Redesign of a nanobody against a molybdopterin synthase subunit

The target was the molybdopterin synthase sulfur carrier subunit from Cellulomonas: MTATMLLPAVLAGRAGGARTLHVTGATIAEVLEHVGAEHADLVEVIRGREGLSRYVNVYVNEVDVRGSGGLDTPVAAGDEIAVIPAVAGG

The starting nanobody, numbered sequentially along its chain, was: DVQLVESGGGLVQPGGSLRLSCAASGFSESHPFIGWFRQAPGKEREFIGAILIEYGRTYYAVSEKGRFTISRDNSKNTLYLQMNSLRPEDTAVYYCAADAQEDPSSKDFEREEYWGQGTLVTVSS

Here is the predicted structure of the unmutated complex.
């Protein structure tokens, strides 16, 4: 029923200090909606109104969702969702 | 103090291979995010991929086409970038960067917390 969201230390502060969240949802969009109910600050850095933020990359089982369905990417029980900061050149 | 030192850059012919190293030290956390980036002349710095140490997972940019592999030394904080089938378009300064305490949505996120000096890779015949 649940998937696992993996957070690096730099994002954990936006999730009450948690490095791992147990999440639900059939797609990345639904997962983010459910996570945002408790951790709105975290979700704000992951997506905006126009879709996934350019400041993060999101992976399902080590596959970048931008290479599959973006926010519509399916999520199944036992999946690992990683949120990795995408450090752009400055 | 976090310290990053890249090495292994140089001149290589198209189709060749090169392995870059990033010696990282001084982390106060047991699970740093460490990544590889590059900057070609006249272009913005480009993310290549990263390792999330705590979970032992590697993640690659969508534009990466399976020619590059990130790995690490199990007994040390050394990351490697194995580059195969190199092309002239891969010519760039390659950087490693380590986990910032910065919020990714803040202005300071774009300045990254810790970067090495870079190692130049030139792919030319």
């Amino acid at each position: 029923m649940t998937a696992t969201m993996l957070l690096p230390a730099v994002l954990a502060g936006r999730a009450g200090g948690a490095r791992t969240l147990h999440v639900t949802g059939a797609t990345i969009a639904e997962v983010l909606e459910h996570v945002g109910a408790e951790h709105a600050d975290l979700v704000e850095v992951i997506r905006g109104r126009e879709g996934l933020s350019r400041y993060v990359n999101v992976y399902v089982n080590e596959v970048d969702v931008r290479g599959s369905g973006g926010l519509d990417t399916p999520v199944a029980a036992g999946d690992e969702i990683a949120v990795i900061p995408a450090v752009a050149g400055g | 103090d976090v310290q990053l030192v890249e090495s292994g850059g140089g001149l290589v012919q198209p189709g060749g291979s090169l392995r870059l190293s990033c010696a990282a030290s001084g982390f106060s956390e047991s699970h740093p995010f460490i990544g590889w980036f590059r900057q070609a002349p006249g272009k913005e710095r480009e993310f290549i991929g990263a390792i999330l140490i705590e979970y032992g997972r590697t993640y690659y940019a969508v534009s990466e086409k399976g020619r590059f592999t990130i790995s690490r030394d199990n007994s040390k904080n050394t990351l490697y970038l194995q580059m195969n089938s190199l092309r002239p378009e891969d010519t760039a300064v390659y950087y490693c960067a380590a986990d910032a305490q910065e919020d990714p949505s803040s202005k300071d996120f774009e300045r990254e917390e810790y970067w090495g000096q870079g190692t130049l890779v030139t792919v030319s015949s």

All structures and effects on binding described here were computed predictions, not measurements.

In the first round, with Y59L+A100Y+F109V+E112R, predicted affinity for the target decreased. The binder's Y59, in CDR2, had rested against target Y59, E62, A82 and I84, and its F109, in CDR3, against target Y55. Losing these rings may have mattered, but the variant could not be placed reliably, and the starting design was kept.

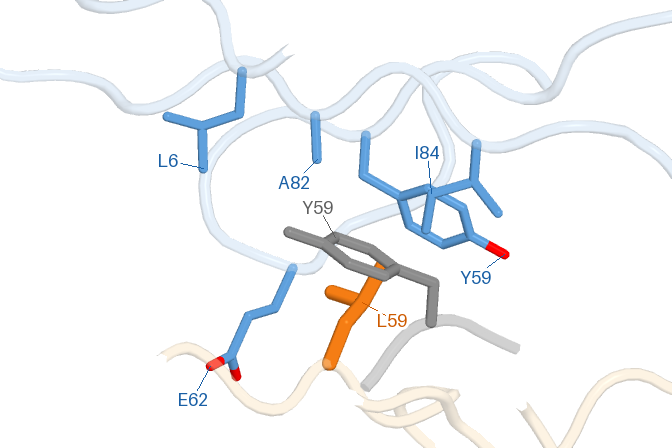
Y59L is shown near target Y59, E62, A82 and I84, with the old side chain gray, the new one orange and target residues blue. In every panel, a dashed line is a polar contact in that particular model; the discussion ignores those that don't recur across predictions.

The D108P variant was predicted to bind more strongly, and it became the best design so far. The CDR3 aspartate had made no lasting contact, whereas proline lay against target V45, a nonpolar neighbour that presumably suited it better. Binder F47 and L52 also gained contact with target I84, although F37 and W115 let go of target V87.

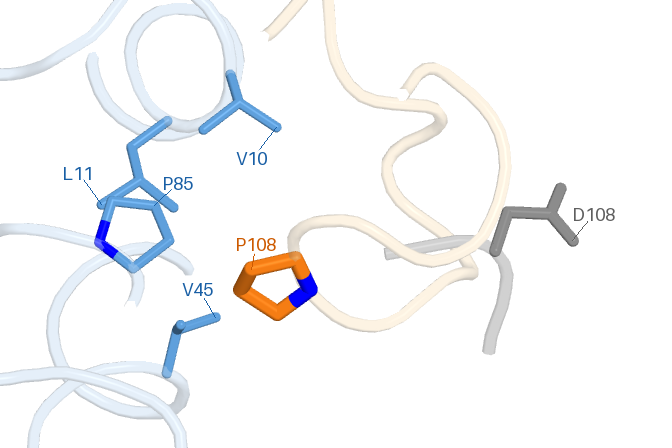
D108P is shown near target V10, L11, V45 and P85, with the old binder laid onto the new pose.

The D99W mutant was expected to bind far less avidly than the best design so far and was discarded. Binder D99, in CDR3, had hydrogen-bonded to the backbone of target A9 and V10. A bulky indole cannot accept hydrogen bonds as a carboxylate does, which may explain why no convincing complex emerged.

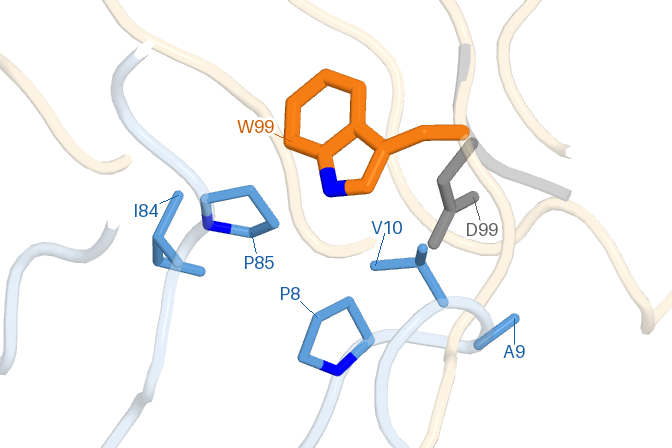
D99W is shown near target P8, A9 and V10, with the variant laid onto the earlier pose.

The binder with E29F+R57K+D99E+F109E was a much weaker predicted hit and was set aside. K57 preserved the salt bridge to target E80, and F29 found no partner. E99 touched target V10 without the former backbone hydrogen bonds, while E109 gave up the phenylalanine's contact with target P85. Either loss could have contributed.

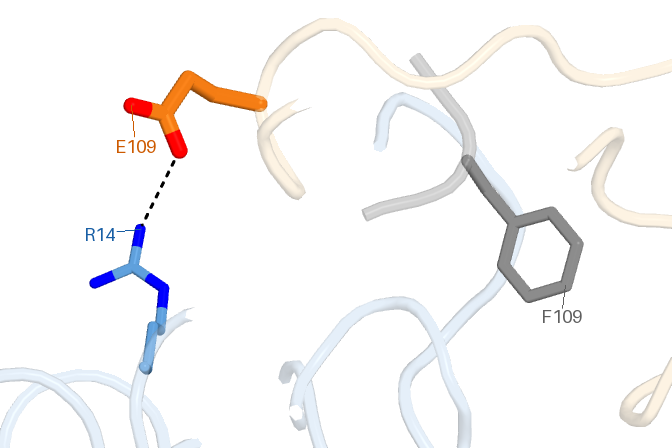
F109E is shown with target R14, with the old binder laid onto the new pose.

With P104Q, predicted affinity stayed about the same, and the swap was not kept. The proline had only grazed target R14, and glutamine made no stable contact, suggesting that this side chain contributed little here. Gains elsewhere, around target P8 and V10, were accompanied by losses at target L6, I84 and P85.

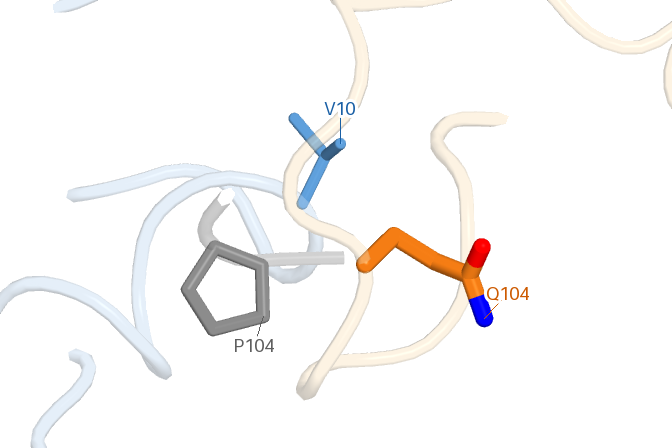
P104Q is shown with target V10, with the old binder laid onto the new pose.

All told, the E29Y+Y59G variant was modelled as binding far more weakly, and it was dropped. Binder E29 had scarcely reached target R19, whereas glycine removed the whole ring that had covered target Y59, E62, A82 and I84. That loss seemed the likelier cause, though there was no dependable model of the complex to inspect.

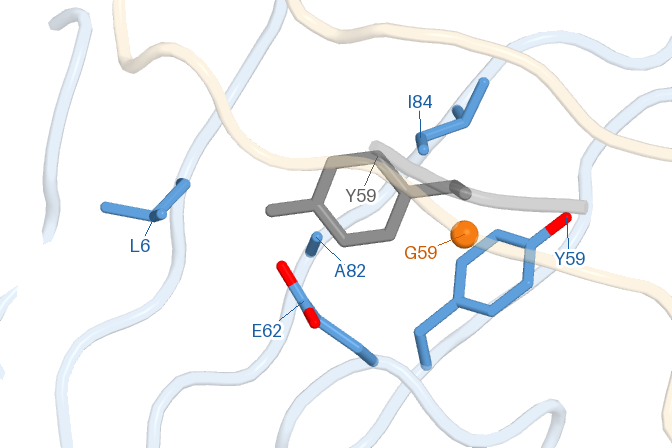
Y59G is shown near target Y59, E62, A82 and I84.

The L52I+E113T mutant was expected to bind less avidly and was not retained. In CDR2, L52 had spanned target P8 and I84, but isoleucine, which branches closer to the backbone, reached only I84. Binder D99 also lost its hydrogen bond to target V10. Neither residue at binder position 113 engaged the target, although an indirect effect remained possible.

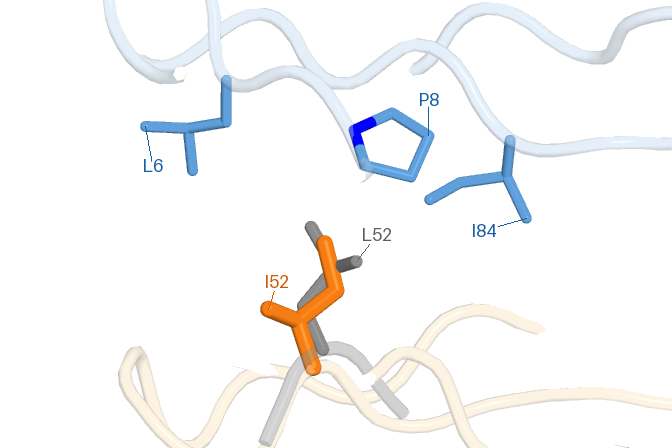
L52I is shown near target L6, P8 and I84.

The binder with S106W+F109M was predicted to be a comparable hit to the best design so far, which stayed in place. W106 traded a backbone hydrogen bond to target R14 for nonpolar contact with target L11 and V45. M109 lost the contact with target P85 and merely brushed V87. The gains and losses may have cancelled.

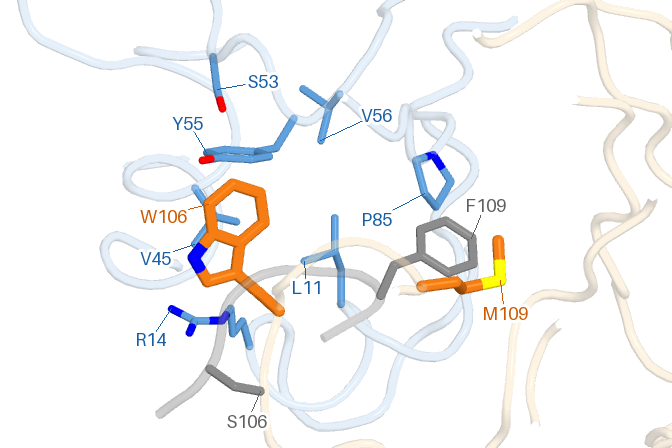
S106W+F109M is shown near target L11, R14, V45, Y55 and P85.

With D103S+R111W, predicted affinity increased, and both swaps were carried forward. Neither original CDR3 residue had held the target consistently, nor did S103. W111, however, lay against target P85 and hydrogen-bonded to its backbone, while its own main chain paired with that of target V87 and G89. An indole offers both a broad nonpolar face and a hydrogen-bond donor, making R111W the likelier contributor, though it was not tested alone. Binder Y59 now also hydrogen-bonded to target E80.

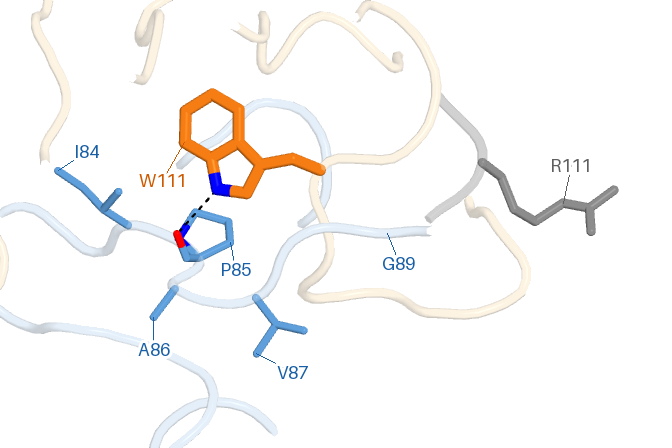
R111W is shown near target P85, V87 and G89, with the old binder laid onto the new pose.

The P32W+P108M variant was predicted to bind more weakly and was rejected. Binder P32 had lightly touched target L7, P8, A9 and R19, of which tryptophan kept only R19. Binder P108 had by now settled against target R14, which methionine hardly reached. The larger side chains added no packing, and removing the prolines may have loosened the loops.

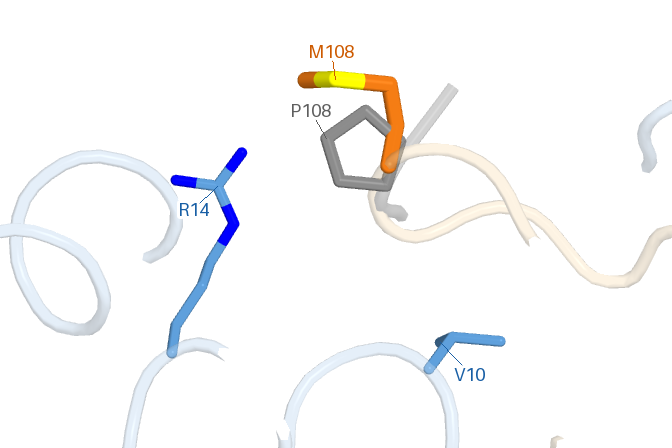
P108M is shown near target V10 and R14.

The I34E+A100R mutant was expected to bind less avidly and was left behind. Direct contacts did not explain this, since binder position 34 stayed out of the interface and position 100 still only skimmed target A9. The effect may have been indirect, as contacts with target R19, E80 and I84 were lost elsewhere.

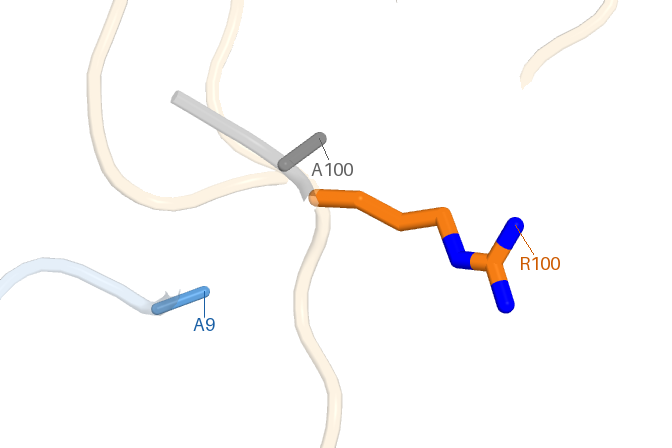
A100R is shown near target A9.

The binder with F109E alone was a weaker predicted hit, so phenylalanine stayed. Its ring had been seated against target V45 and Y55, whereas glutamate made only glancing contact with target Y55, G89 and G90. A carboxylate is costly to remove from water and was probably a poor match for this largely nonpolar patch.

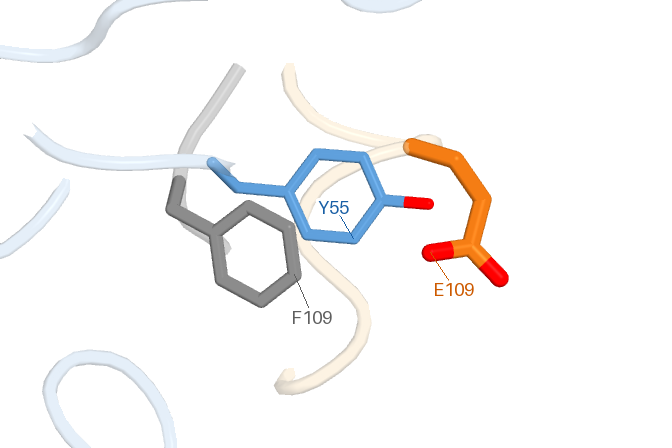
F109E is shown with target Y55, with the old binder laid onto the new pose.

With F33D+Y59T, predicted affinity fell sharply, and the pair was discarded. Binder F33, in CDR1, had covered target P8 and I84, and binder Y59 had covered the adjoining surface while bonding to target E80. No credible binding arrangement was found, plausibly because small polar side chains could not replace these rings.

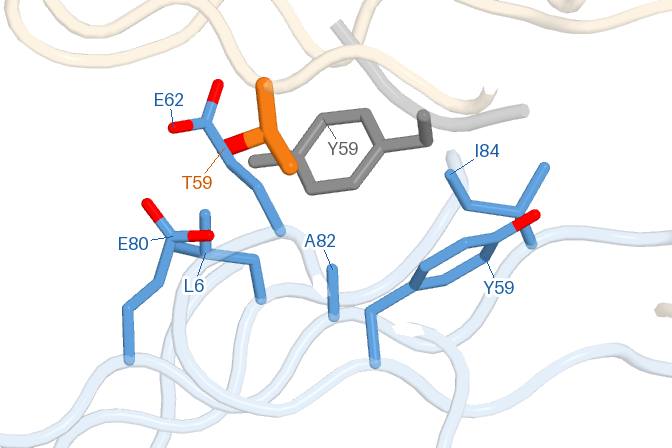
Y59T is shown near target Y59, E62, E80, A82 and I84, with the variant laid onto the earlier pose.

All told, the Y59F variant was computed to bind far more weakly, and tyrosine was retained. Phenylalanine kept the ring's contacts with target Y59, E62, A82 and I84 but could not hydrogen-bond to target E80. Nearby, binder R57 lost its packing against target E80, and binder T58 its backbone hydrogen bond to target E62. The hydroxyl therefore appeared to help position this stretch of CDR2.

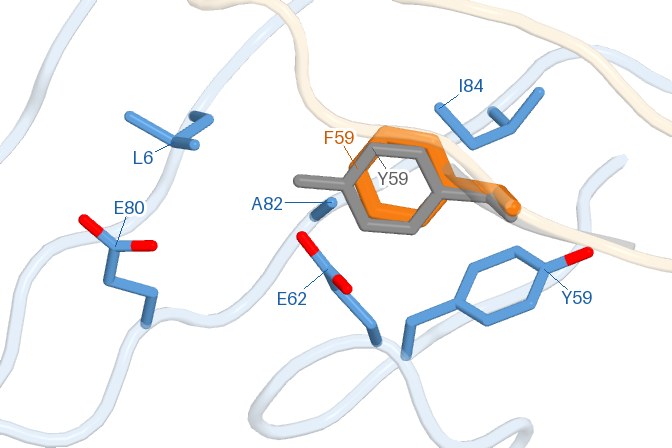
Y59F is shown near target Y59, E62, E80, A82 and I84.

The L52F+R57K+D99K+P108D mutant was expected to bind less avidly and was not adopted. F52 reached target P8, I84 and P85, and K57 formed salt bridges with target E62 and E80. However, the binder shifted, K99 left the backbone of target A9 and V10 for that of A86 and V87, and D108 lost the proline's contact with target R14. These losses may have outweighed the new CDR2 contacts.

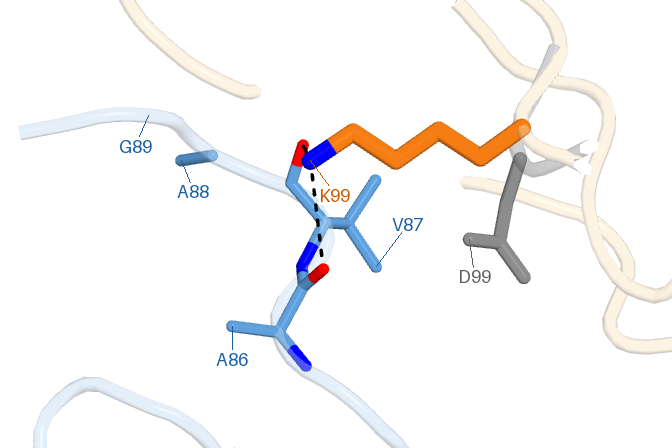
D99K is shown near target A86, V87, A88 and G89, with the old binder laid onto the new pose.

The binder with D99E+E112Y was a stronger predicted hit and became the best design so far. Where E112 had lacked a steady partner, tyrosine leaned on target P85 and hydrogen-bonded to its backbone. Although the binder moved on the target, E99 preserved the hydrogen bonds to target A9 and V10. It had not done so in the fourth round, which suggested that the longer acid's fit depended on its surroundings.

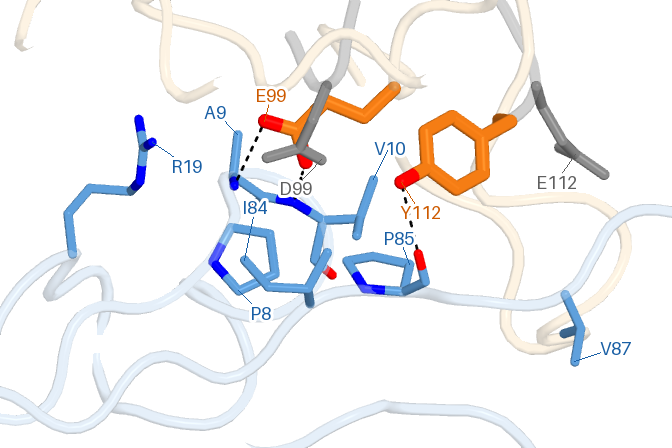
D99E+E112Y is shown near target P8, A9, V10 and P85.

With F33L+R57K+Q101E+S106D, predicted affinity increased, and all four swaps were kept. L33 preserved the contacts with target P8 and I84 and added P85. K57 kept the salt bridge to target E80 and added one to E62. D106 paired with target R14, which serine had only grazed, while E101 made no lasting contact. Elsewhere, binder E54 gained a salt bridge to target R19. Better charge pairing and closer packing may both have helped, but no swap was isolated.

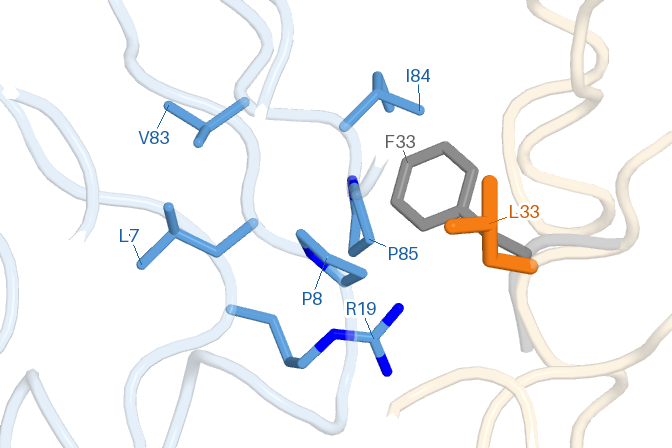
F33L is shown near target P8, I84 and P85.

The best design overall carried F33L+R57K+D99E+Q101E+D103S+S106D+D108P+R111W+E112Y. It was predicted to bind far better than the starting nanobody, through a confidently modelled interface, and its sequence was: DVQLVESGGGLVQPGGSLRLSCAASGFSESHPLIGWFRQAPGKEREFIGAILIEYGKTYYAVSEKGRFTISRDNSKNTLYLQMNSLRPEDTAVYYCAAEAEESPSDKPFEWYEYWGQGTLVTVSS

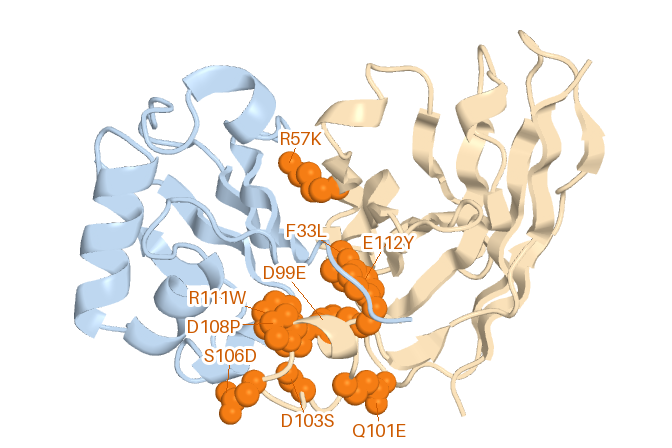
The whole final complex is shown with the target pale blue, the binder pale orange and the side chains that differ from the start as orange spheres.

Taken together, the predictions favored a binder that covered the target's nonpolar surface around P8, I84 and P85, using leucines at binder positions 33 and 52 and aromatic residues at 111 and 112. In the final model, W111 lay among target V10, L11, V45 and P85, and Y112 bonded to the backbone of target P85. Binder P108 and F109 met target Y55, while framework F37, F47 and W115 lined the target stretch from I84 to A88. Tyrosine was preferred at binder position 59, even over phenylalanine, although its hydrogen bond to target E80 was not seen in the final model.

Around this core, the favored designs had an acid at binder position 99 for the backbone of target A9 and V10, and a positive side chain at 57 for target E62 and E80. The best also paired acids at binder positions 54 and 106 with target R19 and R14, respectively. Single swaps argued against tryptophan at 99, glutamate at 109 and removal of the hydroxyl at 59. Combined swaps argued, less certainly, against aspartate at 33, isoleucine at 52, lysine at 99 and replacement of the proline at 108.